The target was a type II toxin-antitoxin system HicB family antitoxin from an unclassified Limosilactobacillus, possibly a single domain of it: MTKVKYAALLEHKDGEYQLTFPDVLDASARGETKDDALENAKLALAITLNDMITHYESLPQARSLADLQRRYGGKEIINVEVDLDAY

The starting binder was a nanobody (VHH) of 123 residues: QVQLQESGGGLVQAGGSLRVSCAASGRTRRIFATAWFRQAPGKEREFLAAMTVIGKTIYGDSVRGRFTISRDYAKNSVDLQLDGLRPEDTAVYYCAAATFFSLRFSERNFDYWGQGTQVTVSS

Computed backbone of the complex, before any changes:
Amino acid sequence: MTKVKYAALLEHKDGEYQLTFPDVLDASARGETKDDALENAKLALAITLNDMITHYESLPQARSLADLQRRYGGKEIINVEVDLDAY
Amino acid sequence: QVQLQESGGGLVQAGGSLRVSCAASGRTRRIFATAWFRQAPGKEREFLAAMTVIGKTIYGDSVRGRFTISRDYAKNSVDLQLDGLRPEDTAVYYCAAATFFSLRFSERNFDYWGQGTQVTVSS
């Protein structure tokens, strides 16, 4: 069981919800609702991180929520946790 | 940055076949889906087929059964096999990539586009 946690920035624009990961730049997702976007973001995160593992890359360091709130305080920030073995 | 390059277009007689190929370069880890669209003169761009990074395939209603999307591992490309071609299939065929995961395949869900390859079907 390999659980990892990264913060995502949540935005609503162009008629949909969008999630990006400041510490996992290749992962991003969209959805019609917050819940859809979050579920898609978990999958995008797991796909990106497992690809890094397959290519023997170190996983990015996750910054603390406090650090990210200081840098991105005008945006909604949520922690996303995924079990990499479940994907 | 992701760059897409189509190839394999050309002139073919009705009933014939072509294979068009899409090669991606740049930050390809960002690609979560690759799709084929086409646009005939004076018409809107039409979705044909998509393949997700996990291998799921999706087809547009008008071409299901005639066109087949696949990944060519020898060429590292996403290909569309065009069979049973008709003059109304004449169009520019575009490759597109989505760099976000959404499981939605309308034109707005693709953020990188190739320049297109012309397919012309003569009677």

Residues are numbered sequentially along each chain, not by an antibody scheme. Every structure and binding outcome here was predicted by computation rather than measured.

The site spanned target strands carrying E16 and A27 to R30, a helical face from N40 to H55, and the acidic loop residues D14, D26, E32 and E57. The nanobody's first binding loop, CDR1, met target D26 and the helix, CDR2 touched target I47, and CDR3 ran along the strand at target S28 to R30. Each trial made one or more swaps in the template, meaning the best design so far.

Trial 1 made the swap R29K in CDR1 and gave a far poorer predicted binder. R29 had formed salt bridges with target D51 and E57 while lying against D26 and M52, whereas the variant could not be placed reliably on the target. Lysine kept the positive charge, so the loss suggested a need for arginine's longer reach and broad guanidinium group, which can engage two carboxylates at once.

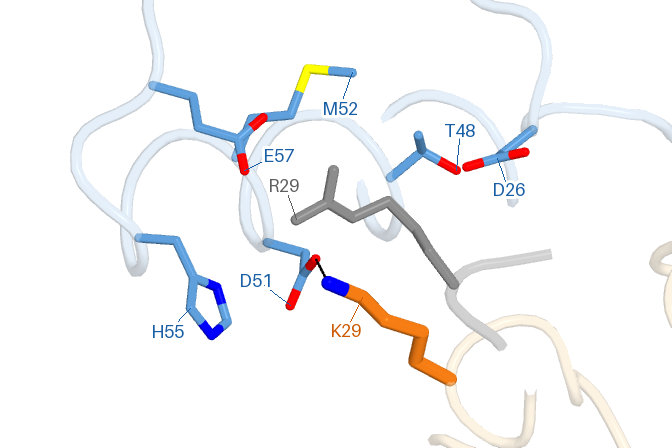
Binder swap R29K near target D26, D51, M52 and E57, with the old side chain in gray, the new one in orange and target residues in blue. Throughout, dashed lines are the polar contacts of just the one model drawn; some don't hold up in repeat predictions, and the text doesn't count them.

In trial 2, F101K in CDR3 was predicted to diminish binding greatly. F101 had paired its backbone with that of target S28 and R30 and rested against N40 and L43 on the helix. No dependable complex emerged with lysine. It could in principle make the same backbone hydrogen bonds, so the likely problem was a flexible, charged side chain in a space suited to a nonpolar ring.

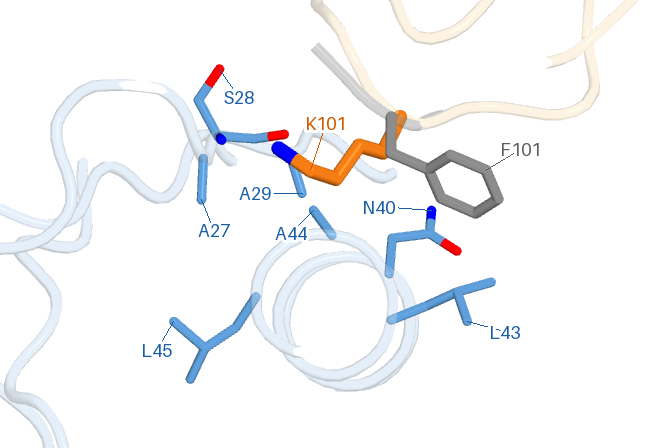
F101K, laid onto the earlier design's pose, with target S28, N40, L43 and A44.

Trial 3 combined R27Y and F32Y in CDR1, and predicted binding fell sharply. In the template, R27 made a salt bridge with target D26, and F32 sat on the nonpolar patch of target A27, A44 and I47. The variant's position was uncertain. Losing the charge pair or pushing a hydroxyl into that patch could each have been costly, and the trial did not separate them.

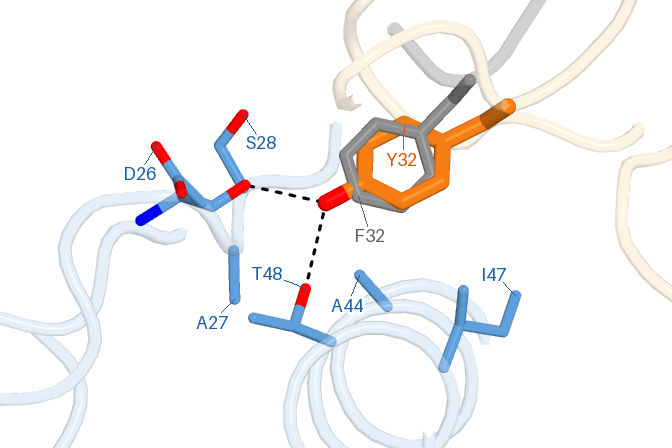
F32Y beside target A27, A44 and I47.

Pairing R29K with the CDR2 swap I54F in trial 4 produced a much poorer predicted binder. Binder I54 had only grazed target I47, and the variant had no trustworthy pose. Since R29K had been damaging alone, this said little about phenylalanine at 54, except that it did not rescue the design.

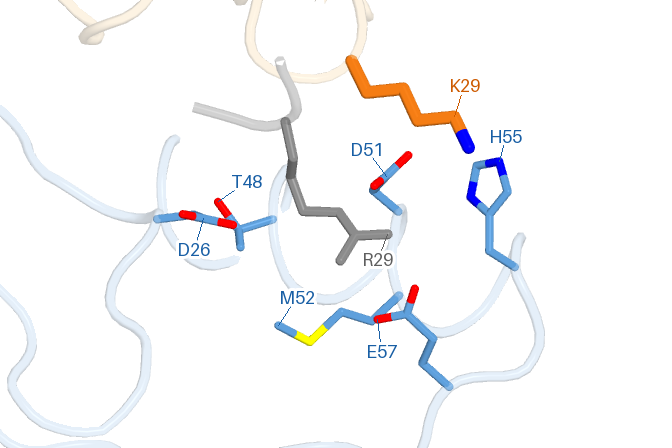
R29K among target D26, D51, M52 and E57.

Trial 5 tested F32L alone, which was predicted to diminish binding severely. The complex could no longer be modelled with confidence. Leucine is hydrophobic too, but smaller and branched, so covering target A27, A44 and I47 appeared to depend on the size and flat face of the phenyl ring.

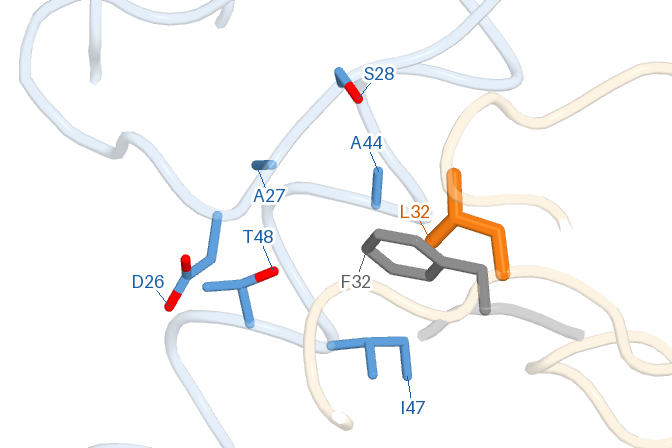
F32L with target A27, A44, I47 and T48.

Trial 6 introduced R27P, R30Y, I54V and F101W together, and the result was a far poorer predicted binder. Binder R27 and R30 had both contacted target D26, I54 had brushed target I47, and F101 had lain between the target's strand and helix. No clear docking arrangement remained. Proline might have distorted CDR1, or tryptophan might have crowded target N40 and L43, but no single swap could be blamed.

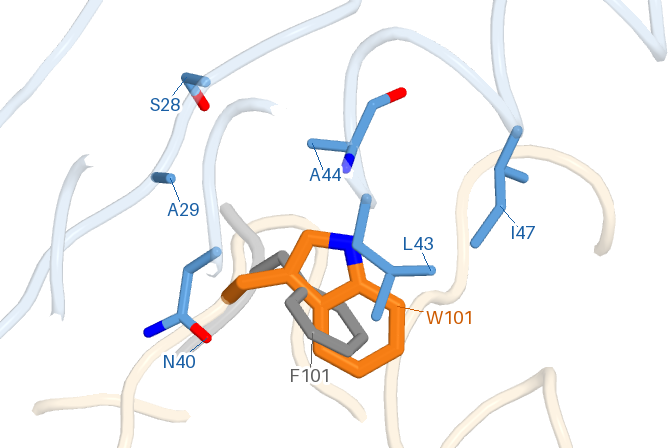
F101W near target S28, N40, L43 and I47.

With R104T and R108E in CDR3, trial 7 showed a large drop in predicted binding. R104 had formed a salt bridge with target E32, while R108 had formed one with target E16 and hydrogen-bonded to the backbone of D14. The variant lacked a reliable pose. Removing both positive charges and adding a negative one plausibly set the loop against this acidic surface, although each swap's share was unknown. The starting design remained the template.

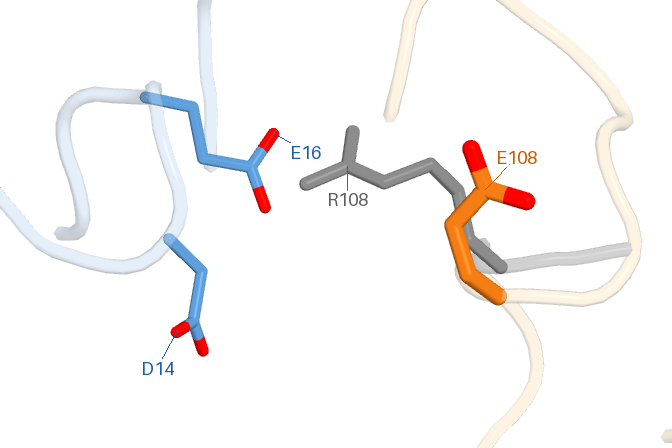
R108E, laid onto the earlier design's pose, with target D14 and E16.

Trial 8 joined R30S in CDR1 to R104K in CDR3 and gave a better predicted binder. Serine still touched target D26, and lysine preserved both the packing and the salt bridge with target E32. Elsewhere, binder R27 gained a hydrogen bond to the backbone of target L25, and F101 reached target I47. Binder R30 had made no salt bridge, so trimming it may have let the loops settle at little cost, though neither swap was tested alone. Both entered the template.

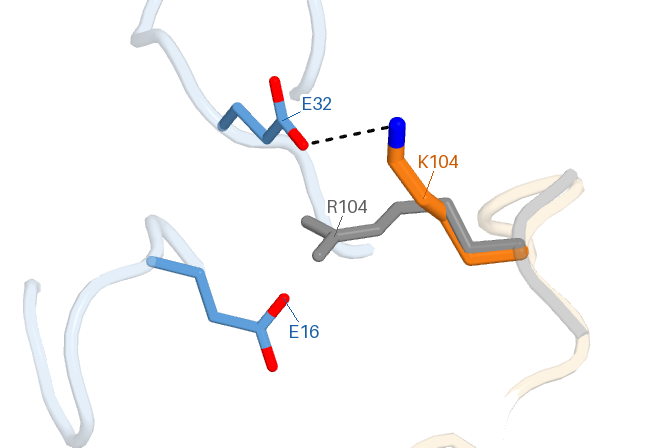
R104K beside target E16 and E32.

In trial 9, R29Y was predicted to diminish binding heavily. The template's R29 lay against target D26 and bridged D51 and E57, and with tyrosine there was no convincing placement. A bulky neutral ring cannot form those salt bridges. Together with R29K, this suggested that the position needed both the charge and the shape of arginine.

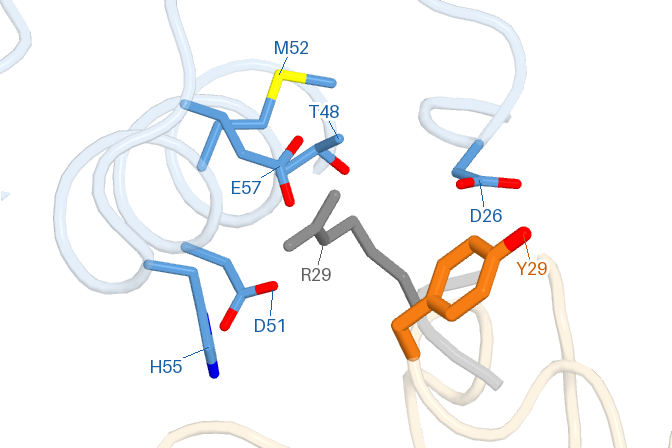
R29Y among target D26, D51, M52 and E57.

Trial 10 combined R29E with N109R in CDR3, yielding a far poorer predicted binder. N109 had no lasting target contact in this template, and the variant's binding mode was unresolved. Glutamate at 29 would face target D51 and E57 with a like charge, making repulsion a likely cause, but the effect of N109R could not be read separately.

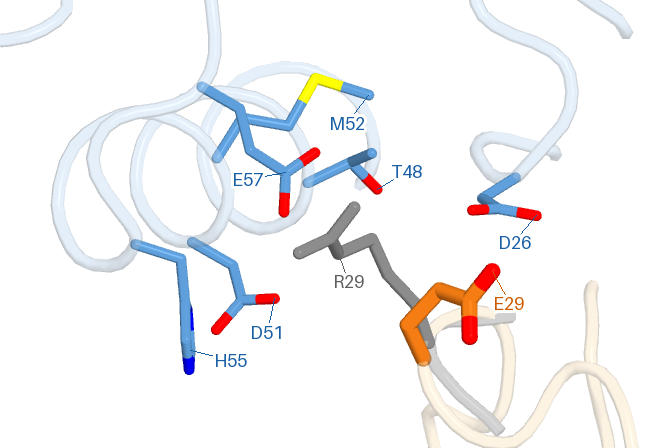
R29E, laid onto the earlier design's pose, with target D26, D51 and E57.

The CDR3 swap F100A, in trial 11, was predicted to boost binding. Alanine lay against target S28, A29 and R30 just as phenylalanine had, so those contacts did not require the ring. Binder N109 gained a hydrogen bond to target E16 and binder R29 regained contact with target M52, while F101 lost its contact with target I47. A smaller side chain may have let CDR3 fit the strand more comfortably. F100A was carried forward.

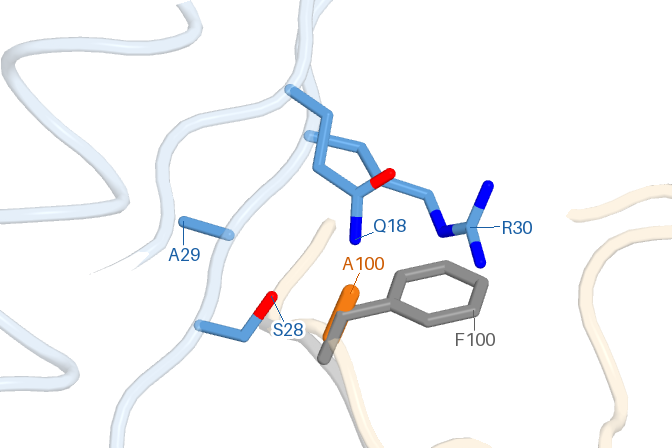
F100A with target Q18, S28, A29 and R30.

Trial 12 made the swap R108N and left predicted binding about the same. By then R108 no longer had its salt bridge with target E16, only the hydrogen bond to the backbone of D14. Asparagine made no persistent contact, which implied that this bond contributed little. The template kept R108.

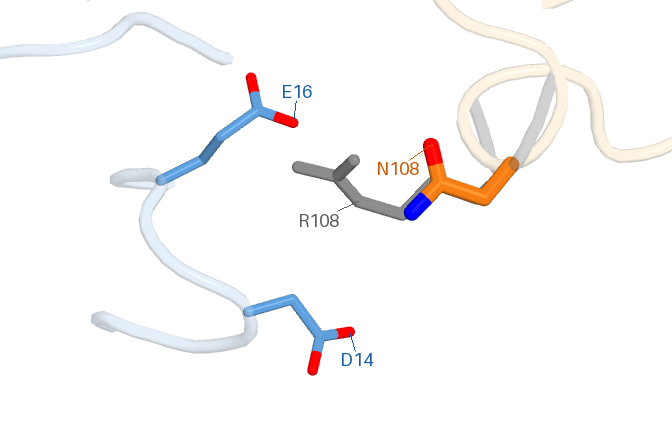
R108N near target D14 and E16.

Trial 13 brought together R27L, T99R, F101L and R108F, and gave a much poorer predicted binder. L27 lost the salt bridge with target D26 and the hydrogen bond to the L25 backbone, although R99, replacing a threonine that had skimmed target S28, now bonded to that backbone. L101 kept the strand pairing and helix contacts and added target A44. F108 lost the link to target D14, and binder N109 lost its bond to target E16. The missing polar contacts offered one explanation, but leucine might also have filled the space at 101 less well.

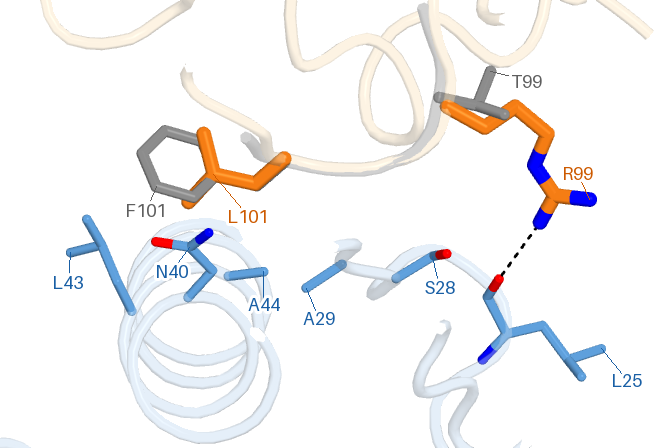
F101L and T99R with target L25, S28, N40, L43 and A44.

In trial 14, S102G and R108K in CDR3 were predicted to diminish binding. S102 had rested on target R30, whereas glycine only brushed target R30 and N40. K108 held no stable contact, and the bond from binder N109 to target E16 disappeared. Because position 108 had tolerated asparagine, suspicion fell more on the glycine, which removes a side chain and can loosen a loop, though it was not tested alone.

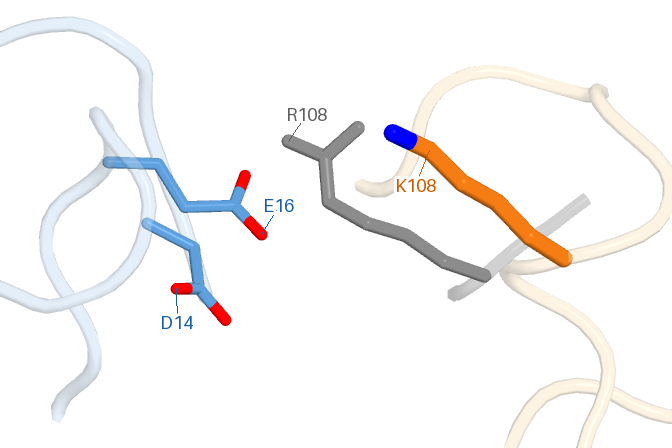
R108K beside target D14 and E16.

Trial 15 tested N109R by itself, and the variant was a poorer predicted binder. Asparagine had hydrogen-bonded to target E16 and lain against target R30. Arginine formed a salt bridge with E16 but gave up the R30 contact, perhaps because a long, positive side chain sat badly beside another arginine. A new charge pair has to be judged along with its neighbours.

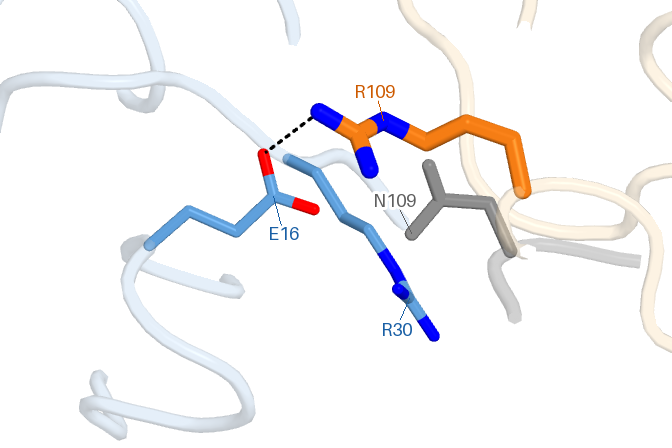
N109R with target E16 and R30.

The CDR2 swap V53I, in trial 16, made no appreciable difference to predicted binding. Isoleucine contacted target I47 as valine had, and its extra carbon found no new partner. Elsewhere, binder R108 lost its hydrogen bond to target D14, again with little apparent consequence. V53 stayed in the template.

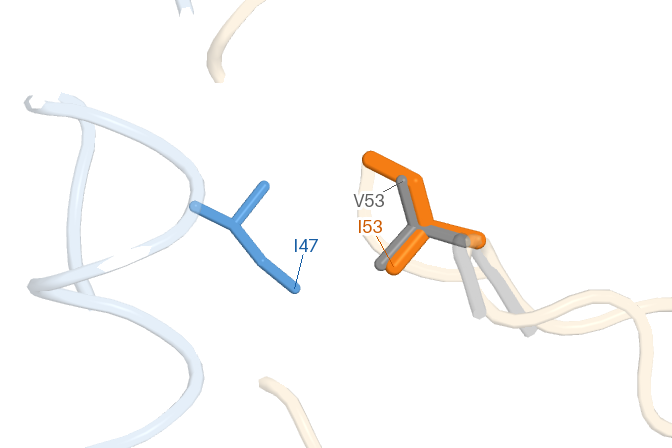
V53I beside target I47.

Trial 17 combined K56V in CDR2 with L103Y, R108K and N109H in CDR3, and was predicted to boost binding. H109 hydrogen-bonded to and packed against both target E16 and R30, where asparagine had bonded to the first and packed against the second. Histidine can donate and accept hydrogen bonds, which may have suited these oppositely charged neighbours. Y103 lightly touched target L43 as well as N40, K108 traded the bond to target D14 for glancing contacts with D14 and E16, and position 56 had no steady contact before or after. The contacts pointed most to N109H, but no variant isolated it. All four swaps were kept.

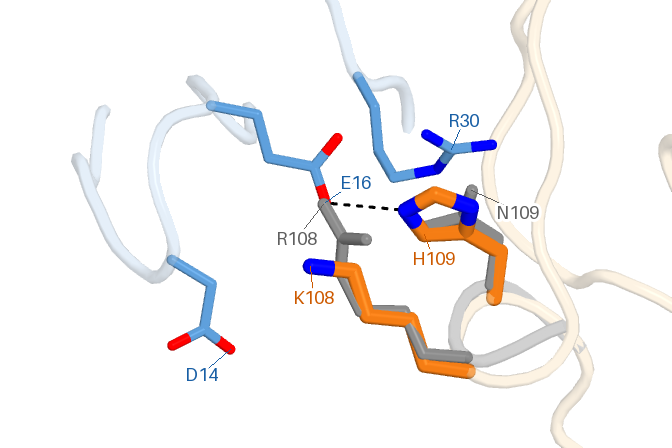
N109H and R108K with target D14, E16 and R30.

The design from trial 17 was the best overall and a far better predicted binder than the start, carrying R30S, K56V, F100A, L103Y, R104K, R108K and N109H: QVQLQESGGGLVQAGGSLRVSCAASGRTRSIFATAWFRQAPGKEREFLAAMTVIGVTIYGDSVRGRFTISRDYAKNSVDLQLDGLRPEDTAVYYCAAATAFSYKFSEKHFDYWGQGTQVTVSS

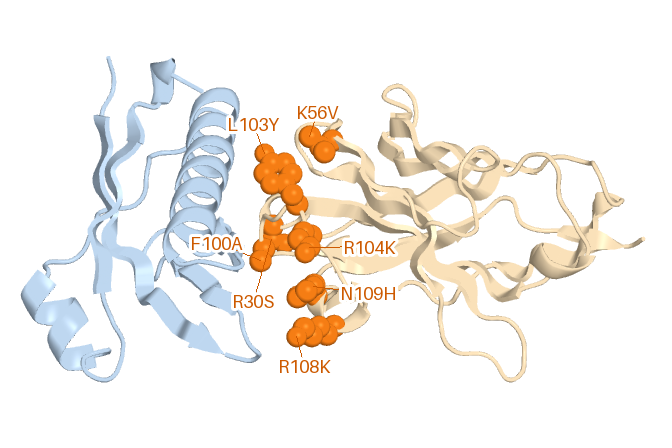
The whole final complex, with the target in pale blue, the binder in pale orange and the side chains that differ from the start as orange spheres.

In this confidently modelled complex, positive side chains met the target's acidic residues around a core of aromatic packing and strand pairing. The predictions favored arginine at binder position 29, bridging target D51 and E57, and phenylalanine at 32, covering target A27, A44 and I47. They also favored phenylalanine at 101, with its backbone paired to target S28 and R30 and its ring by N40 and L43. Single swaps supported all three positions. The case for arginine at 27 facing target D26, a positive residue at 104 facing target E32, and serine at 102 against target R30 rested only on combined swaps.

Around those anchors, the predictions favored modest size: alanine at binder 100 against the strand and, as parts of combined changes, serine at binder 30 and histidine at 109 beside target E16 and R30. Binder position 53 accepted valine or isoleucine against target I47, and 108 could lose its contact with little predicted effect. The predictions argued against any tested replacement of binder R29 or F32, even a conservative one, against lysine at 101 or arginine at 109, and against stripping the positive charge from 104 while reversing it at 108.